Designing a minibinder against a PemK/MazF family toxin

The target was a type II toxin-antitoxin system PemK/MazF family toxin from Lactobacillales.

Target sequence: MINEIPEQGDIVKVNFNPSKGHEQQGYRPAVVVSNDLLNTKSPFVWVVPITNGNWEFPTHVKLDSRTQTQGRIYVEQLLMIDFKNRKVKFIERLPEEQLDEVLMLISEITEKESNK

Starting binder sequence: QEEEEETEEERRERLALIAEFEFAVRVLRALKRFLRRWARKVEKERNEDNEEYYRQAMAPYRKLYRRHEENIEMAEREIEKLRAQ

Predicted structure:
């Protein structure tokens, strides 16, 4: 079990900003939202950062007492990261209900806009 | 001489992976549209009395928008590689 492959719904710590001399500052929690095909057959994973922010967006999912990780899941900050060249550390599983909410928001973002 | 033959399972996996990256591009483009709408909303509320506040609110938008563009390019390169197989 040398390198664990990230799974959808994992809360992991990863360096989002791998610049010289600042790797420790960019180490933040994120939710893995990519599926097993991407995670196992590509060098990339999709993650959504977790942070403490003061901006209210409809695309935020607030964490609660079901996780030790605190903050909000910022779906609009979704990014692909190359995990082969980065240290990715498993923290805990996101509760399935919150994972479903995150995945639903991602799907809703891709829906065609309509005028009401 | 020696040719690497793609099995049917490998072909289906390759096509499925292409579809996953194509979905990623659609999501990233939709997020760019979402950010653009948000930026317009912020701009409507800007005035001379709150200029600094709104300028600071816009800085993360520009960084995030550029990151989405970079991720789209990255995903498109992966699609190109997979289609060339």
């Amino acid at each position: 079990m040398i390198n664990e492959i990230p799974e959808q719904g994992d809360i992991v710590k990863v360096n989002f900003n791998p610049s010289k001399g600042h790797e420790q500052q960019g180490y933040r929690p994120a939710v893995v939202v990519s599926n097993d095909l991407l995670n196992t057959k590509s060098p990339f994973v999709w993650v959504v950062p977790i942070t403490n922010g003061n901006w209210e967006f409809p695309t935020h999912v607030k964490l609660d007492s079901r996780t030790q990780t605190q903050g909000r899941i910022y779906v609009e900050q979704l990014l692909m990261i190359d995990f082969k060249n980065r240290k990715v550390k498993f923290i805990e599983r996101l509760p399935e209900e919150q994972l479903d909410e995150v995945l639903m928001l991602i799907s809703e973002i891709t829906e065609k806009e309509s005028n009401k | 001489q020696e040719e690497e033959e793609e099995t049917e399972e490998e072909r289906r996996e390759r096509l499925a992976l292409i579809a996953e990256f194509e979905f990623a591009v659609r999501v990233l483009r939709a997020l760019k549209r979402f950010l653009r709408r948000w930026a317009r909303k912020v701009e409507k509320e800007r005035n001379e009395d709150n200029e600094e506040y709104y300028r600071q609110a816009m800085a993360p938008y520009r960084k995030l928008y550029r990151r989405h563009e970079e991720n789209i390019e990255m995903a498109e390169r992966e699609i190109e590689k997979l289609r060339a197989q």

All the structures and changes in binding described here were predicted by computation, and none was measured.

1. The first mutant, L64M, changed the binder's second helix, and predicted affinity fell. Leucine had rested against the target's E76 and Q77, whereas methionine kept only Q77. The branched leucine probably filled this spot better than a slender, flexible side chain could. The starting design remained the current lead.

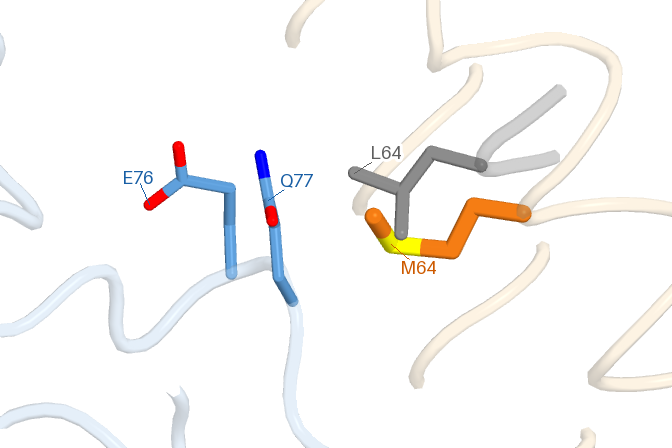
L64M beside target E76 and Q77, with the old side chain in gray, the new one in orange and target residues in blue. Throughout, dashed lines are the polar contacts of just the one model drawn; the text counts only contacts that most of the models share.

2. N50P, in the loop between the binder's helices, brought a predicted gain. Neither residue had a lasting contact with the target, so the effect was presumably indirect, perhaps through proline stiffening the loop. Elsewhere, binder L28 reached target L78, and binder A30 and R33 met target E113, while binder F23 left target T110. This mutant became the current lead.

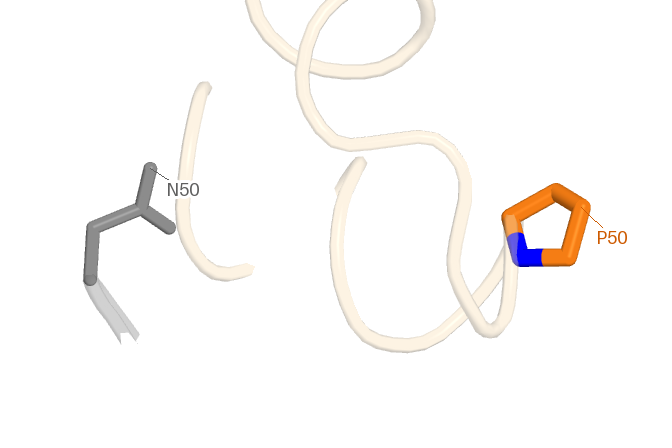
N50P, with the old binder laid onto the new pose and no target residue near enough to draw.

3. With F34L, in the first helix, predicted affinity rose. Phenylalanine had lain against the target's F57 and P58. Leucine touched only F57, but binder F23 recovered its contact with target T110. A smaller hydrophobic side chain may have let the helix settle more comfortably. The swap joined N50P in the current lead.

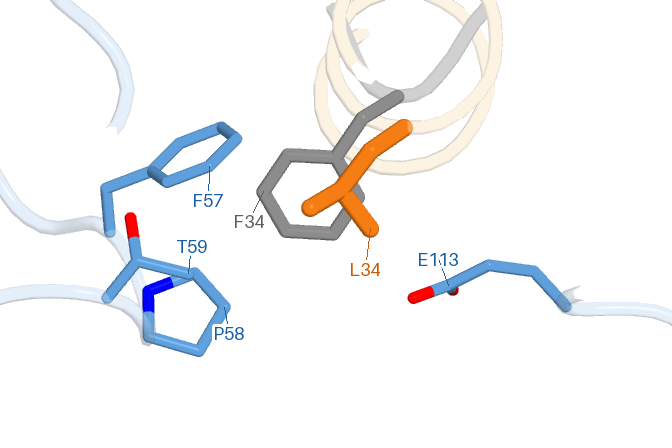
F34L with target F57, P58, T59 and E113.

4. Y61L, in the second helix, was predicted to be tolerated, with no clear change. Tyrosine had leaned on the target's W55 and F57 and formed a hydrogen bond to the backbone of its E56. Leucine gave up that bond but still met both rings, suggesting that hydrophobic contact mattered more here. The current lead kept its tyrosine.

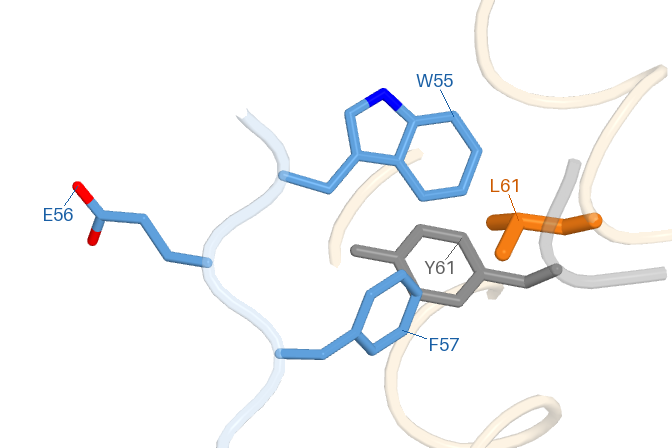
Y61L with target W55, E56 and F57.

5. R37V, in the first helix, caused a large predicted loss. Arginine had formed a salt bridge with the target's E113, which a short, uncharged valine could not replace. Valine also tends to suit helices less well. Either might have contributed, but the mutant could not be placed reliably on the target, leaving the cause uncertain. It was dropped.

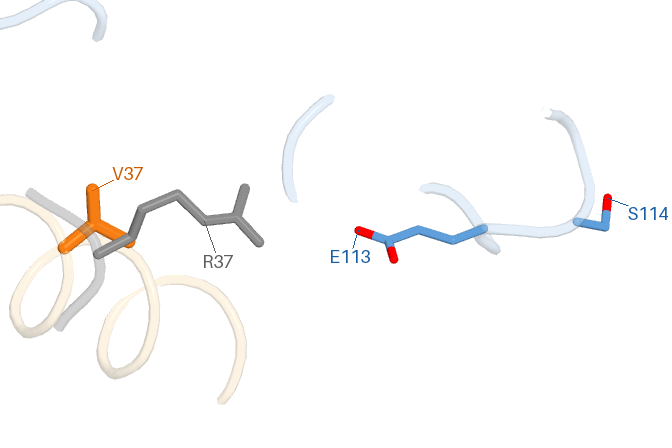
R37V with target E113 and S114.

6. Y61K, in the second helix, was predicted to be severely damaging. Tyrosine's contacts with target W55, E56 and F57 gave way to a complex with no dependable arrangement. Since leucine had managed without the hydrogen bond, the likelier problem was putting a flexible, charged side chain where a hydrophobic one had served. Tyrosine stayed.

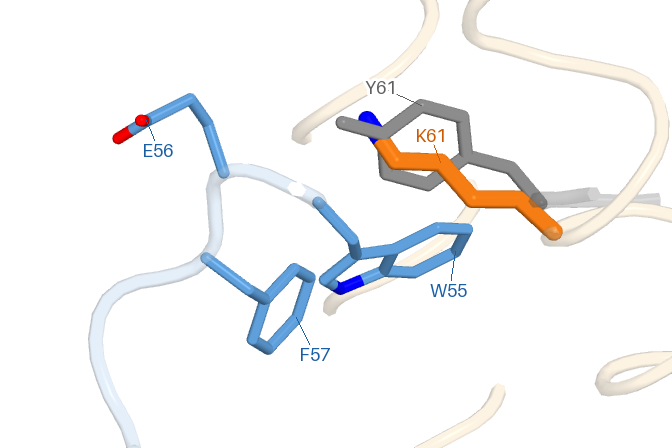
Y61K laid onto the earlier design's pose, with target W55, E56 and F57.

7. After R67Y, also in the second helix, predicted affinity fell sharply. Both side chains lay against the target's L79, but only arginine made a hydrogen bond to the backbone of target Q77. The rigid ring apparently could not substitute for arginine's long reach and hydrogen bond donors. The current lead was unchanged.

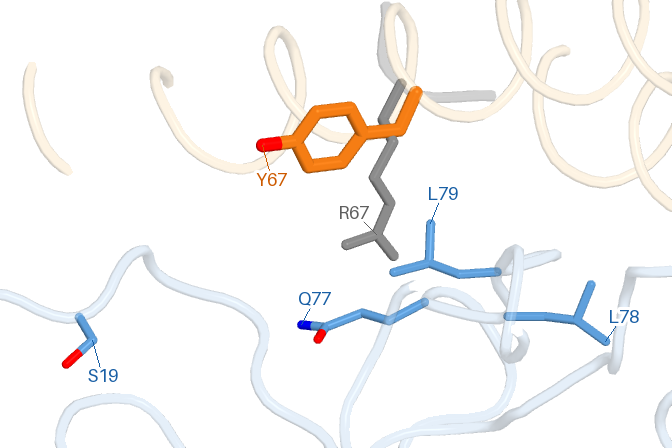
R67Y with target S19, Q77, L78 and L79.

8. V27W, in the first helix, produced a large predicted loss. Valine had sat against target I106 and T110. Tryptophan kept both and also reached target V33 and L78, while binder N71 lost touch with target L79. The bulky ring may have wedged the partners out of their preferred fit despite its added contacts. The swap was discarded.

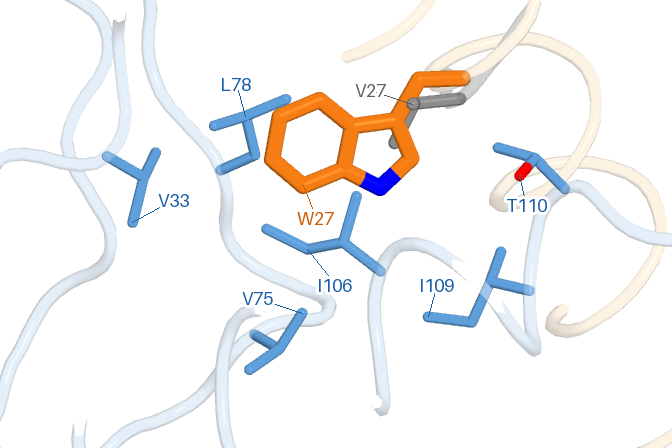
V27W among target V33, V75, L78, I106, I109 and T110.

9. A75S, in the second helix, was predicted to be highly damaging. Alanine had only grazed the target's M80, yet the serine mutant yielded no trustworthy binding geometry. A hydroxyl might have been unwelcome beside methionine, or serine might have weakened the helix, but so faint a contact did not explain the size of the effect. Alanine was retained.

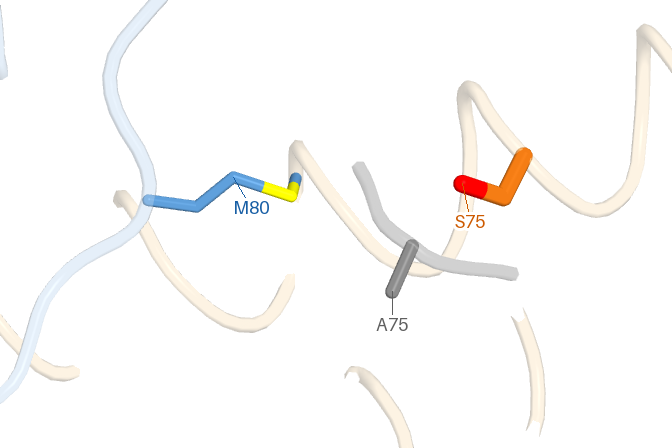
A75S laid onto the earlier design's pose, with target M80.

10. With F23V, in the first helix, predicted affinity fell. Phenylalanine had covered target I106 and T110, whereas valine merely brushed target W46. Binder V27 and A75 picked up contacts with target W46 and M80, respectively. However, binder L28 left target W46, binder L34 left target F57, and the salt bridge from binder R37 to target E113 disappeared. Removing the ring seemed to disturb the seating of much of the helix, and the mutant was set aside.

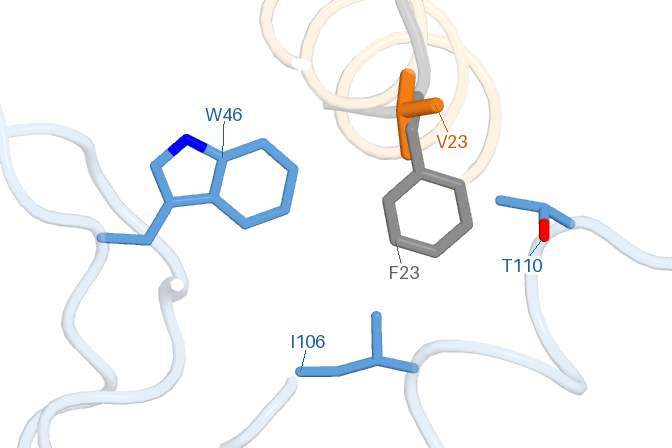
F23V with target W46, I106 and T110.

11. L17Y, earlier in the first helix, led to a steep predicted loss. Leucine had nestled against L37, L38 and K41 on a target helix. With tyrosine, the binder's position became too uncertain to interpret. The larger ring and its polar tip may have fitted poorly where a compact aliphatic group had been. The current lead kept leucine.

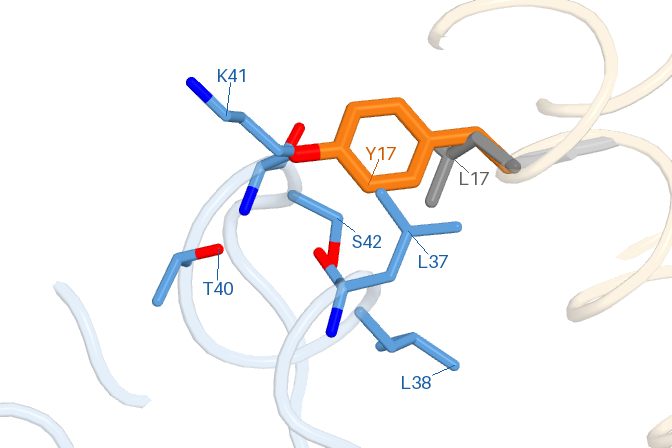
L17Y laid onto the earlier design's pose, with target L37, L38, T40, K41 and S42.

12. A24F, in the first helix, was predicted to be advantageous. Alanine had reached only the target's W46, while phenylalanine extended to its L78, L79 and M80 as well. In exchange, binder F21, F23 and L28 lost their respective contacts with target S42, T110 and W46. The ring apparently filled a hydrophobic space well enough to outweigh those losses. A24F joined F34L/N50P in the current lead.

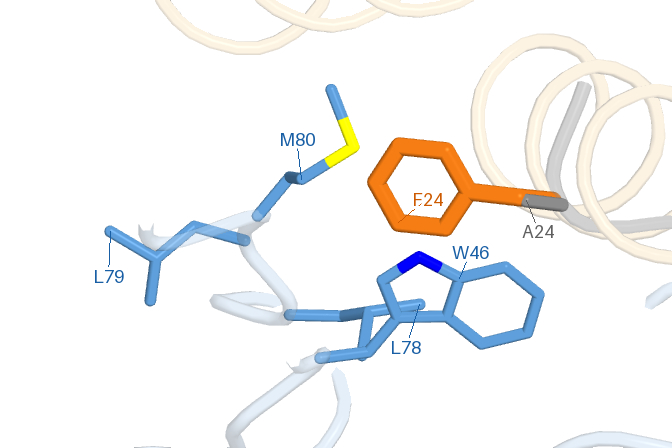
A24F with target W46, L78, L79 and M80.

13. W38Y, late in the first helix, left predicted affinity about level. Tyrosine preserved tryptophan's contacts with target F57 and P58, but lost both the packing against target E56 and the hydrogen bond to its backbone. As at binder position 61, covering the nonpolar part of this loop seemed to matter more than bonding to it. The swap was not adopted.

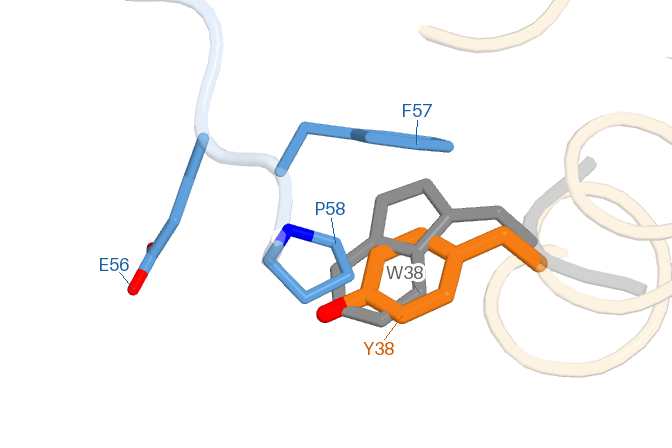
W38Y with target E56, F57 and P58.

14. A30E, in the first helix, was predicted to be roughly neutral. Glutamate maintained alanine's contact with target I109, but neither it nor binder R33 still touched target E113. The two negative charges may have avoided each other at little overall cost. Alanine remained in the current lead.

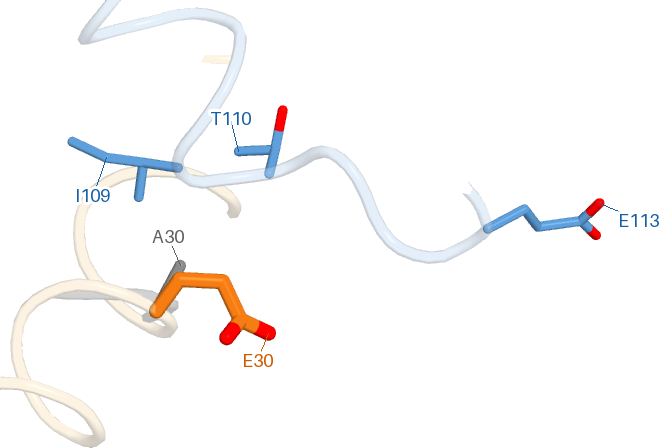
A30E with target I109, T110 and E113.

15. L31Y, in the same helix, gave neither a clear predicted gain nor a loss. Tyrosine retained leucine's contacts with target E76 and I109 and added target V75, while binder R37 lost its salt bridge to target E113. These changes may have offset each other. The result also suggested that the missing bridge alone did not account for R37V. The swap was not carried forward.

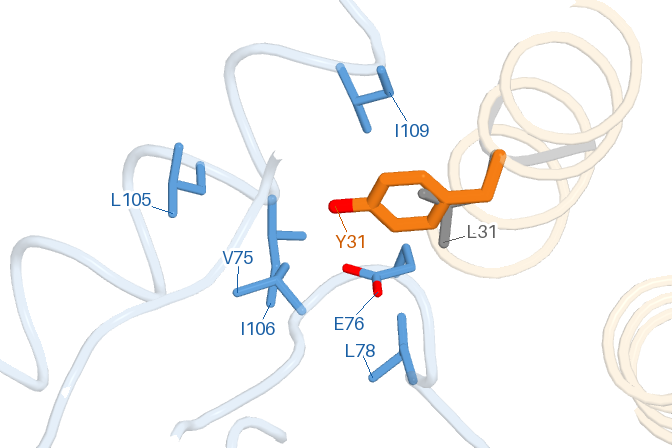
L31Y among target V75, E76, L78, L105, I106 and I109.

16. With F21K, in the first helix, predicted affinity fell steeply. Phenylalanine had occupied a hydrophobic patch formed by the target's L38, F44 and M80, and no convincing bound arrangement emerged for lysine. Losing the ring and bringing a charge to that patch were probably both costly. The current lead stood.

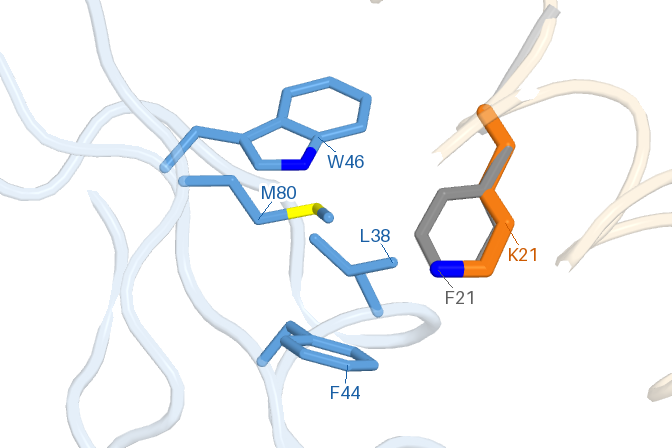
F21K laid onto the earlier design's pose, with target L38, F44, W46 and M80.

The best design overall was A24F/F34L/N50P, which had a confidently modelled interface and a large predicted gain over the start.

Final binder sequence: QEEEEETEEERRERLALIAEFEFFVRVLRALKRLLRRWARKVEKERNEDPEEYYRQAMAPYRKLYRRHEENIEMAEREIEKLRAQ

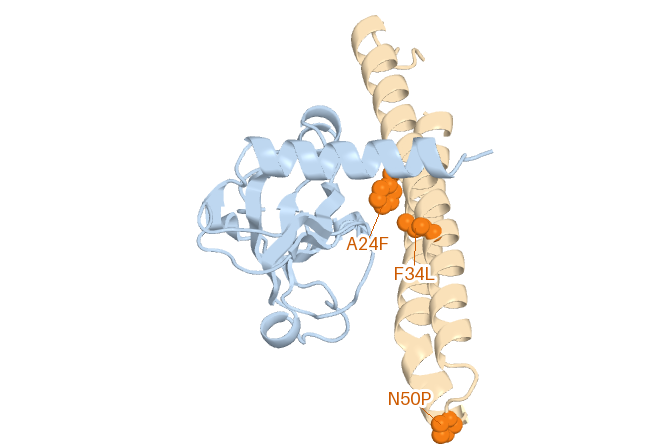
The final complex, with the target in pale blue, the binder in pale orange and the side chains of A24F/F34L/N50P as orange spheres.

Against this target, the predictions favored a hydrophobic face on the binder's first helix, with each side chain sized to its site. That meant leucine at 17 against target L37, L38 and K41, and phenylalanine at 21 against target L38, F44 and M80. It also meant phenylalanine at 23 beside target I106, and at 24 against target W46 and L78 to M80. Smaller side chains were preferred further along, with valine at 27 and leucine at 34.

Around that core, the predictions favored binder R67 bonding to the backbone of target Q77, binder R37 near target E113, and proline at 50 in the binder's loop. Facing the target loop from W55 to P58, they accepted tryptophan or tyrosine at binder position 38 and tyrosine or leucine at 61. Binder positions 30 and 31 also allowed some variation. The binder changes they most disfavored were lysine at 21 or 61, tyrosine at 17 or 67, tryptophan at 27, valine at 37 and serine at 75, with smaller predicted losses for valine at 23 and methionine at 64.